# Shaping a minibinder against a DUF488 protein

The target is a DUF488 domain-containing protein from Bacillota, possibly a single domain of it: MEVFTLSAFETSAEAFFTTLRRRHADLVLDVRLRNTNQLCGFTKKKDLEFLVPALTGAAYRHDLQLAPSPGLLDAYRHKDIPWETYRTRYRAEMEEAGAVEHFHKEYGRFHCVCILGTATAKRRSHSEVLAELV

The starting binder has 90 residues: MSKAVELLKNFNPSDADEILKEVKNMNDEERKWLIIVLAVLYGDEDILKKMSKEKREVILAALEIAKDTPVDKDIREMYDKIVKLVKKVN

The predicted pose of the binder on its target:
Amino acid sequence: MEVFTLSAFETSAEAFFTTLRRRHADLVLDVRLRNTNQLCGFTKKKDLEFLVPALTGAAYRHDLQLAPSPGLLDAYRHKDIPWETYRTRYRAEMEEAGAVEHFHKEYGRFHCVCILGTATAKRRSHSEVLAELV
Amino acid sequence: MSKAVELLKNFNPSDADEILKEVKNMNDEERKWLIIVLAVLYGDEDILKKMSKEKREVILAALEIAKDTPVDKDIREMYDKIVKLVKKVN
Repeated sequence: MEVFTLSAFETSAEAFFTTLRRRHADLVLDVRLRNTNQLCGFTKKKDLEFLVPALTGAAYRHDLQLAPSPGLLDAYRHKDIPWETYRTRYRAEMEEAGAVEHFHKEYGRFHCVCILGTATAKRRSHSEVLAELV
Repeated sequence: MSKAVELLKNFNPSDADEILKEVKNMNDEERKWLIIVLAVLYGDEDILKKMSKEKREVILAALEIAKDTPVDKDIREMYDKIVKLVKKVN
């Protein structure tokens, strides 16, 4: 199984779907806690439920068990904690929840998984931590 | 909406009227999705050259129906690029 990350931010639709097609992704695994409130974009859950299979043939799944807790995410987004604290706590949340076992049980049949997160030029995402764990 | 995309992927000239009827019935969100689908699938000069003229004409007509769809700047740029490219190849 190959695993890579993409972000729902700071990307174009062309770049996003071209990468999925070029990499032969067969699953887009959305691990965002909140993915329903994007105006005039293409990366909200409803958009990706249509666009991912239509453009790439990949499956799309949203998995809240792989998302950070609301309190942890908000602390990081509000800059109350630095990246290293967020990374360590997210990893601990995933270990406590049995996230690696869950991932392989639910998605182990896929060959190339894109983990969809929220990274920007200035902000790293838990998707990168999950990709390291699996 | 998936019917129009499916018919374009497996294009037959006899489906042209049905495809355009489906596009005319789309709401703004569906038309946004259509623009993205057409630009990603067919926004390549070599791909456009290999398809029939009839298919290029239906793609261009569908894009004309969707021209005033409210979309973000990056999607608007995708629209402008695909329209120019189809016109160039035709």

The target site combines a hydrophobic helical patch (A13, F17, F50, L51, A54, L55), a loop around G41, and the charged residues K44, K46 and D47. Binder helix 3 lies across it, flanked by helices 1 and 6.

All structures and outcomes here come from comparing computed models, not from measurement. Each variant is made from the best design so far, called the reference, and judged against it.

## The hydrophobic patch and its rim

Rank the variant with M1F, K9L and I75S against the reference: which binds more strongly?

Result: The reference, by a wide predicted margin. Binder K9 originally hydrogen-bonds to the backbone of target A54, M1 grazes target F50, and I75 has no stable contact. The variant cannot be placed reliably, and no single mutation can be blamed.

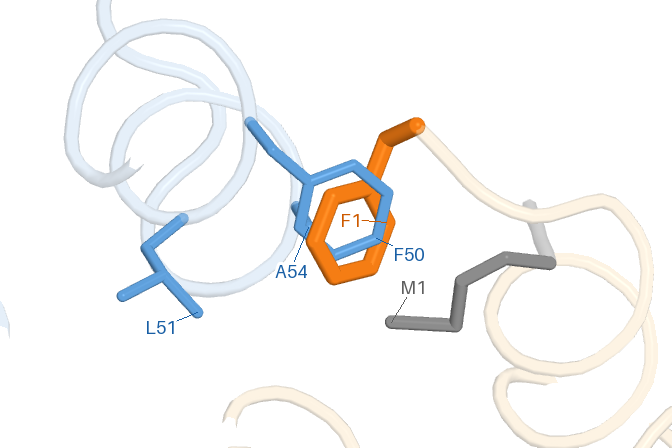
M1F overlaid on the earlier pose near target F50, L51 and A54, with the old side chain gray, the new one orange and target residues blue. Only one of the repeated predictions is pictured each time, with dashes for its possible hydrogen bonds; the discussion ignores those that don't recur across predictions.

Is the interaction likely to be reinforced by M1L, E29A and V40Y?

Result: No, likely severely undermined. In the reference, binder E29 forms salt bridges with target K44 and K46, and V40 rests against target L55. The variant has no dependable binding mode. Lost charge pairing or crowding by tyrosine could contribute.

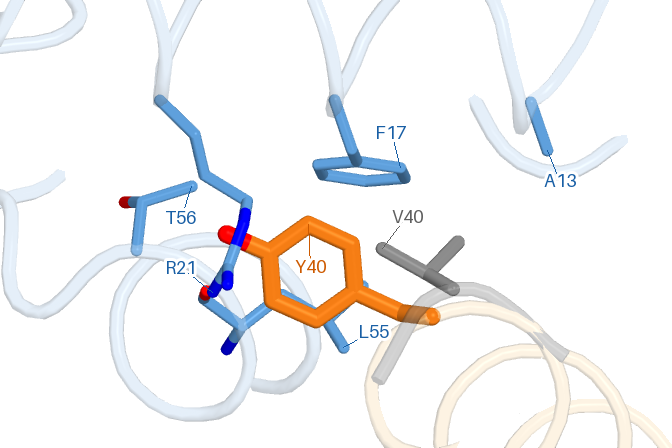
V40Y overlaid on the earlier pose near target A13, F17 and L55.

Is V37F likely to strengthen binding?

Result: No, probably neutral, so it is not kept. Valine and phenylalanine both touch target L55, suggesting room for a ring but little use for it. Binder D74 gains contacts with target S12 and A13, without evident benefit.

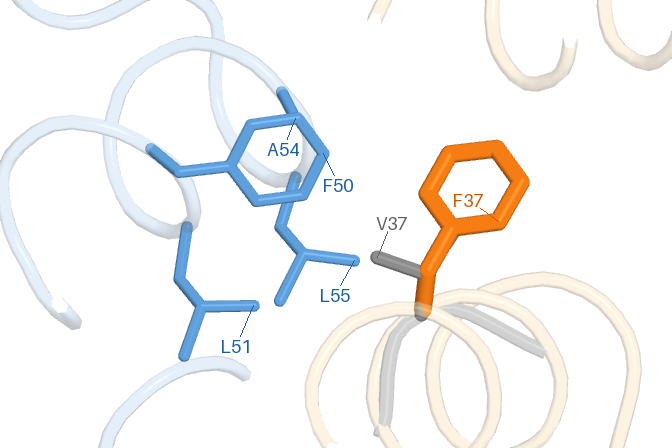
V37F beside target F50, L51, A54 and L55.

Which binds more strongly, the I36Q variant or the reference?

Result: The reference is predicted to be far stronger. Binder I36 sits against target L51, whereas the glutamine variant finds no convincing placement. A polar amide probably suits this hydrophobic surface poorly.

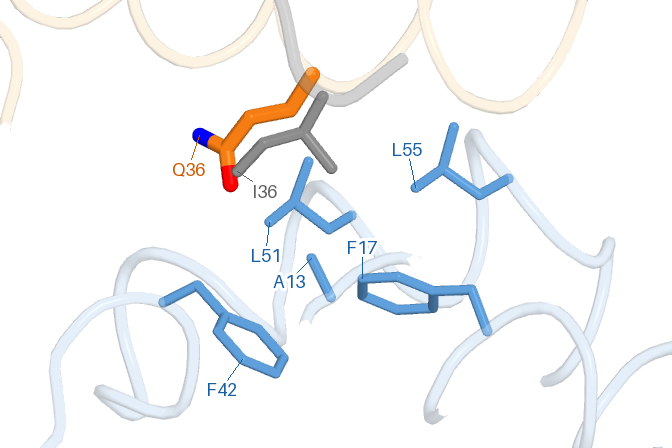
I36Q among target F42, L51 and L55.

Is the interaction likely to be reinforced by D74P?

Result: No, likely greatly undermined. Binder D74 only brushes target S12 and A13, which hardly explains why the variant's position becomes uncertain. Proline may disturb the backbone of helix 6.

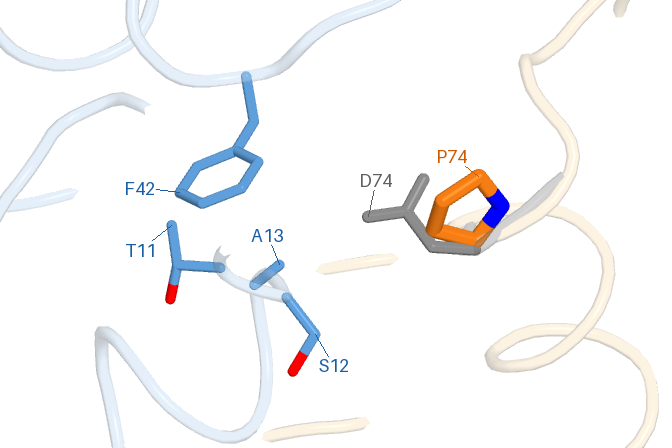
D74P overlaid on the earlier pose near target S12, A13 and F42.

Is K9Y likely to strengthen binding?

Result: No, it probably weakens it sharply. Binder lysine reaches the backbone of target A54, but with tyrosine no reliable complex emerges. A rigid ring may be unable to reproduce that hydrogen bond.

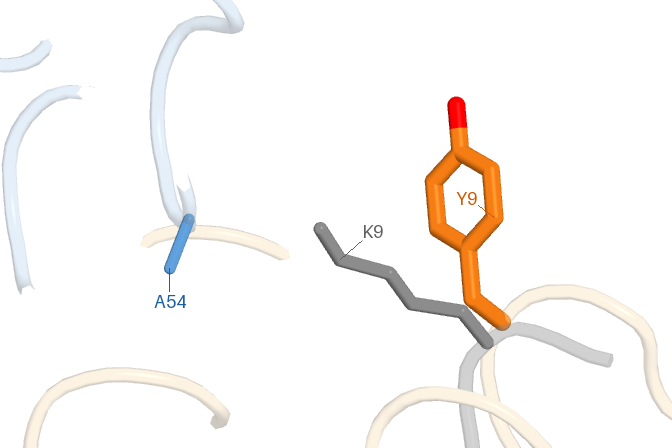
K9Y beside target A54.

Rank K9G against the reference: which holds the target more strongly?

Result: The reference, by a large computed margin. Glycine has no side chain to reach target A54, and the binder's placement is again unresolved. Since both large and tiny replacements fare badly, lysine's reach and amino group may be what matters.

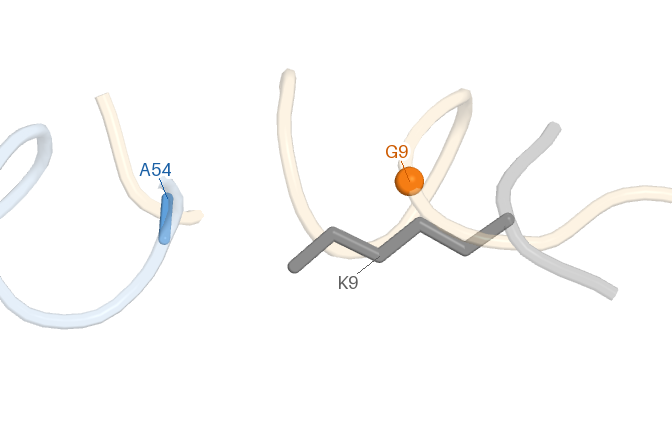
K9G overlaid on the earlier pose near target A54.

## The charged cluster and its surroundings

Is the interaction likely to be reinforced by E29Q?

Result: Yes, likely reinforced, and this variant becomes the reference. Binder E29 pairs with target K44 and K46 but lies near the negative target D47. Glutamine trades those salt bridges for a hydrogen bond to D47, plausibly relieving repulsion. Binder V5 and V40 also gain packing against target F50 and A13, respectively.

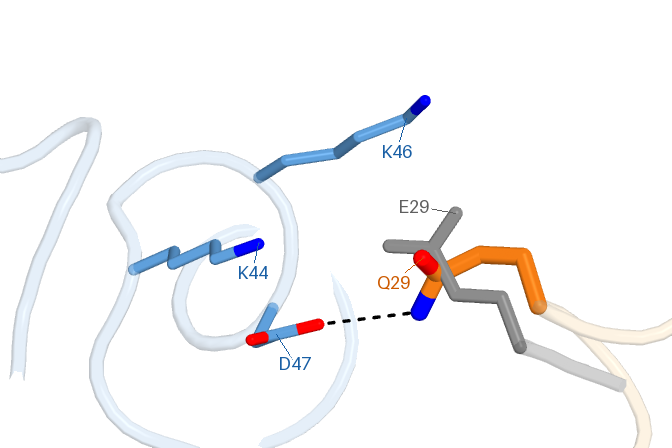
E29Q beside target K44, K46 and D47.

Are D74T, I75Q and M78V together likely to strengthen binding?

Result: No, they probably weaken it greatly. A hydrogen bond to the backbone of target G41 passes from binder position 74 to 75, while the shorter V78 loses methionine's contact with target A13. Binder K32 also loses its bonds to target G41 and D47. These losses may explain the decline, though the mutations cannot be separated.

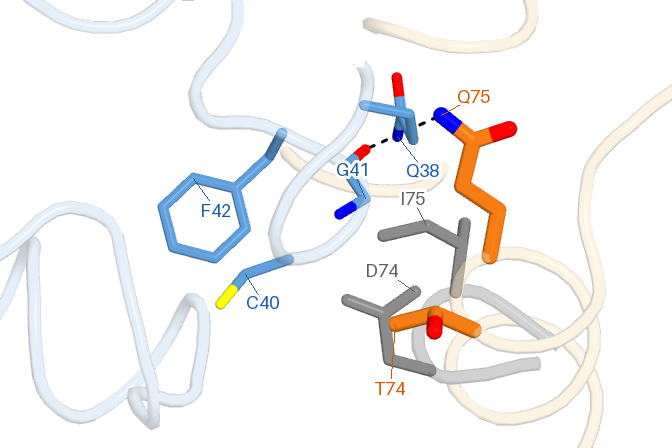
D74T and I75Q near target Q38, C40, G41 and F42.

Which binds more strongly, the reference or the variant with V5E, W33N and I36L?

Result: The reference is expected to be much stronger. Binder V5, W33 and I36 together cover target F50 and L51, and W33 hydrogen-bonds to target D47. The variant has no trustworthy fit, perhaps because two polar replacements strip away hydrophobic cover.

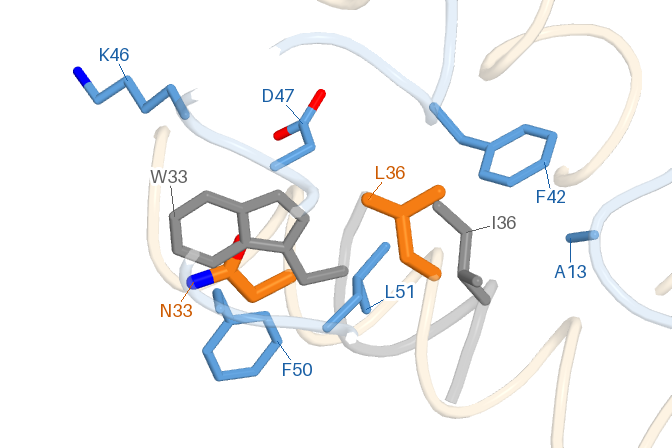
W33N and I36L near target D47, F50 and L51.

Is the interaction likely to be reinforced by M1G, Q29D and E77K?

Result: No, likely undermined. Binder D29 gains a salt bridge to target K46 but gives up the hydrogen bond to target D47. Glycine loses methionine's packing against target F50, and binder K32 loses its bond to target G41. Position 77 stays out of steady contact. Restoring negative charge at 29 may be part of the cost.

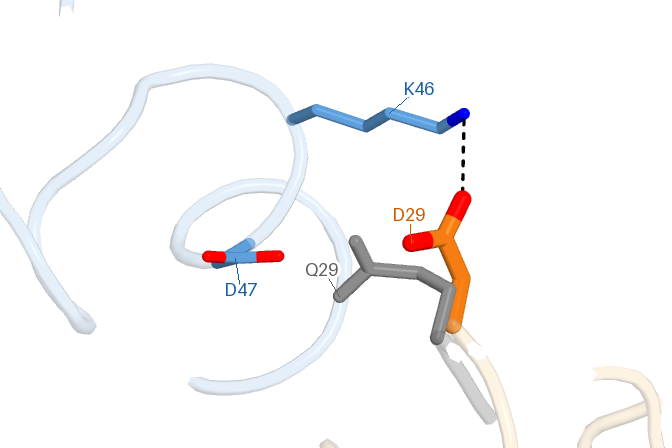
Q29D beside target K46 and D47.

Are W33R, V40I and E57D likely to strengthen binding?

Result: Yes, likely, and all three enter the reference. Arginine preserves tryptophan's packing against target K46, D47, F50 and L51 and forms a salt bridge with D47, despite the positive target K44 nearby. Binder I40 keeps valine's partners, and position 57 has none.

Binder Q29 switches its hydrogen bonding from target D47 to K44 and the L39 backbone, which binder K32 now also reaches, while binder M1 leaves target F50. This polar network may explain the gain, but no mutation is tested alone.

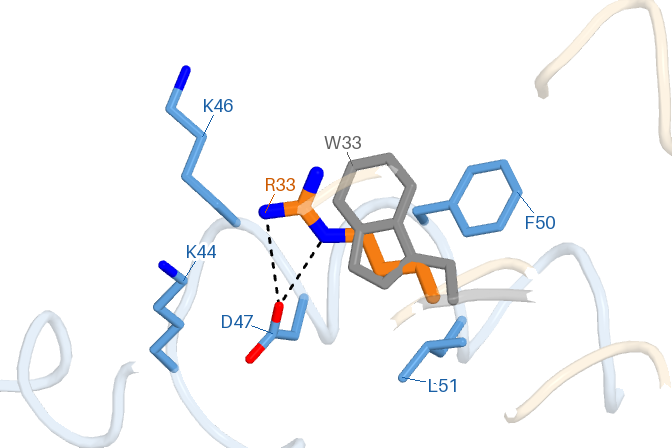
W33R among target K44, K46, D47, F50 and L51.

Rank Q29N against the reference: which binds more strongly?

Result: The reference is predicted to be stronger. Asparagine keeps the amide but is one carbon shorter, and it merely skims target K44 where glutamine bonds to both K44 and the L39 backbone. Binder R33 and V37 also lose some packing. Reach appears to matter here.

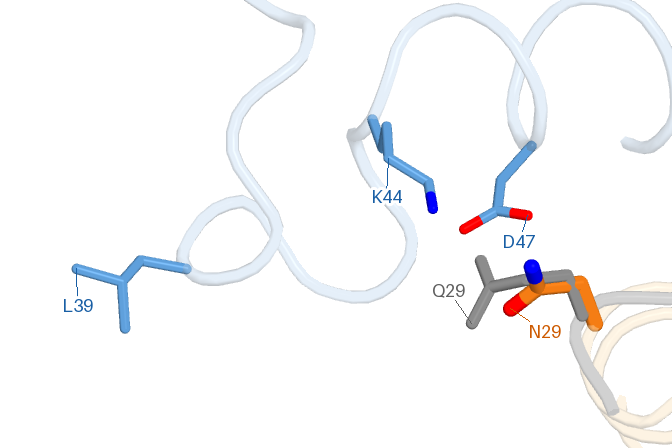
Q29N near target L39, K44 and D47.

## Outside the contact surface

Is the interaction likely to be reinforced by the binder mutation D46E?

Result: No, likely left as is, and the reference stays. Neither side chain at this helix 4 position steadily touches the target, and the charge is unchanged.

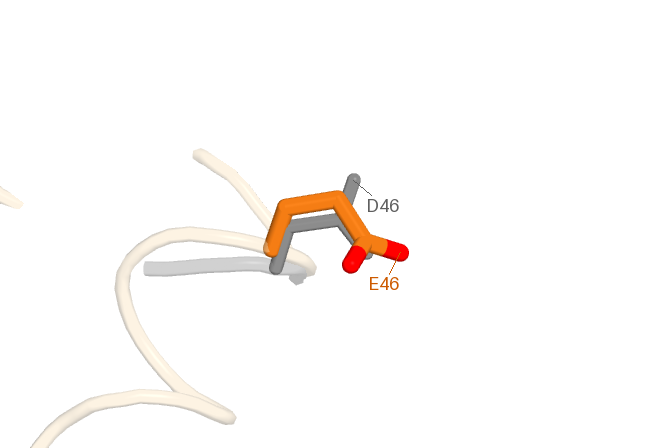
Binder mutation D46E, with no target residue close enough to draw.

Are A4V, E77R and D80N likely to strengthen binding?

Result: Yes, likely, and all three are carried forward. None of these positions in helices 1 and 6 has a lasting target contact before or after. Binder M1 moves from target A54 to F50, which binder S2 releases. The contacts do not clearly explain the gain.

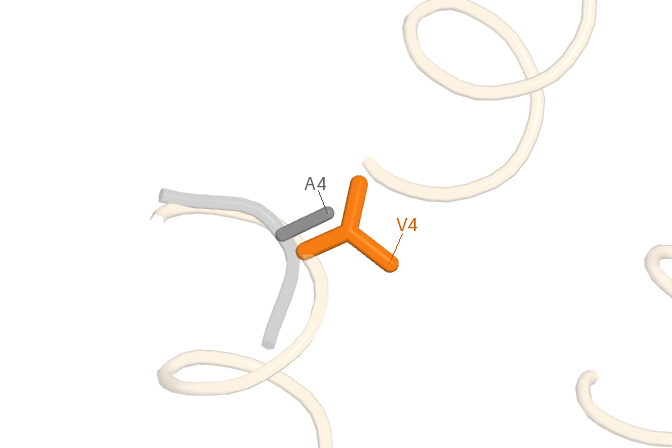
A4V, with no target residue near enough to show.

## The central face of helix 3

Which binds more strongly, the variant with Q29L, R33P and I36L or the reference?

Result: The reference, by a wide modelled margin; the variant has no reliable placement. Leucine cannot supply binder Q29's hydrogen bonds to target L39 and K44. Proline cannot form R33's salt bridge to target D47 and may kink the helix. I36L alters the shape facing target F42 and L51, but its own effect is unknown.

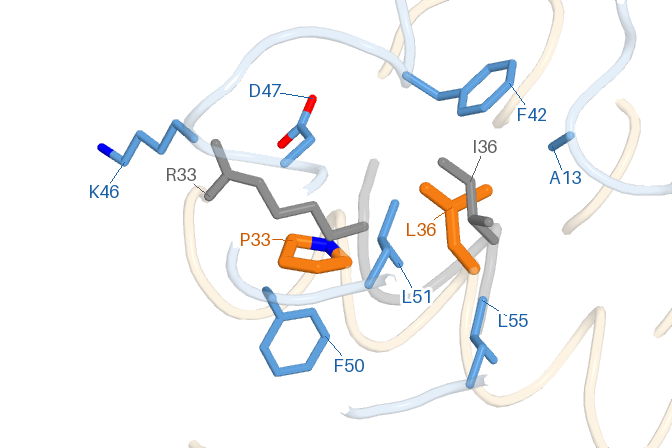
R33P and I36L near target F42, D47, F50 and L51.

Is the interaction likely to be reinforced by Q29I, I36Y and V37M?

Result: No, likely badly undermined, with no well-defined complex. Isoleucine removes the amide that bonds to the target loop, tyrosine may crowd target F42 and L51, and methionine lengthens the side chain facing target L55. Any of these could contribute.

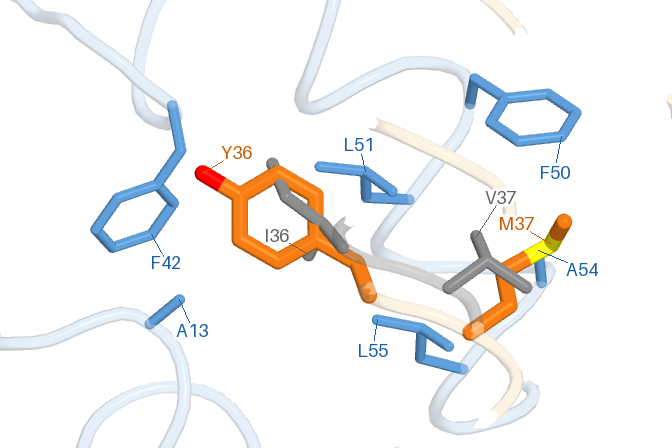
I36Y and V37M near target F42, L51 and L55.

Is R33Y likely to strengthen binding?

Result: No, it probably weakens it greatly. Tyrosine contacts target F50 and L51 but offers target D47 a hydrogen bond in place of a salt bridge. Binder Q29 turns from target L39 and K44 back to D47, and binder K32 loses contact with target C40. Tryptophan serves here in earlier references, so a ring as such is unlikely to be the problem; arginine may support the surrounding polar network.

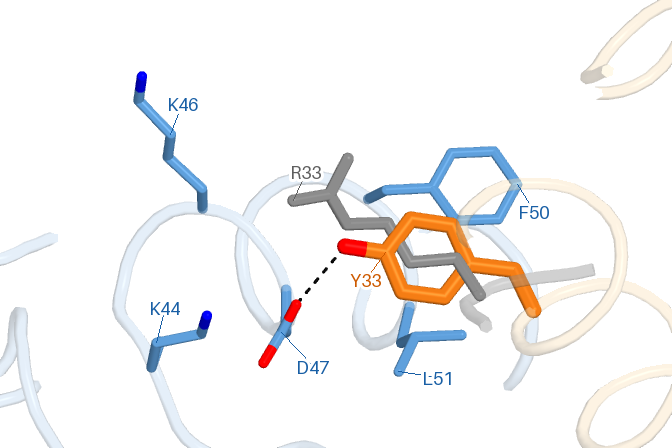
R33Y among target K44, K46, D47, F50 and L51.

## The assembled interface

The best design carries A4V, E29Q, W33R, V40I, E57D, E77R and D80N. It has a confidently modelled interface and is predicted to bind far more strongly than the start.

Its sequence is: MSKVVELLKNFNPSDADEILKEVKNMNDQERKRLIIVLAILYGDEDILKKMSKEKRDVILAALEIAKDTPVDKDIRRMYNKIVKLVKKVN

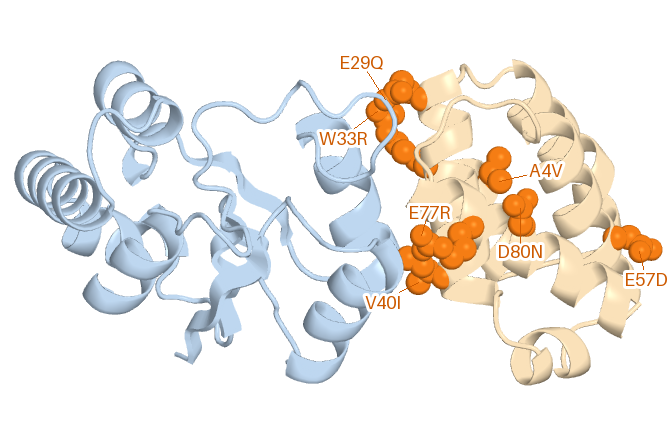
The final complex, with the target pale blue, the binder pale orange and side chains changed from the start as orange spheres.

## What this target wants

The predictions favor long polar side chains on binder helix 3 facing the target's loop and charged cluster. Glutamine at 29 reaches target K44 and the L39 backbone, while binder K32 and R33 pair with target D47. Farther along, they favor hydrophobic side chains: binder I36 against target F42 and L51, and binder V37, I40 and L41 around target L55. Position 37 also accepts phenylalanine, without gain.

On the flanks, the favored design keeps binder K9 bonded to the backbone of target A54, M1 against target F50, D74 and M78 at target A13, and D72 and I75 along target C40 and G41.

The predictions argue against an acidic or shortened side chain at binder position 29, tyrosine at 33, glutamine at 36, proline at 74, and replacing K9. Mutations tested only in groups, helpful or harmful, remain uncertain individually.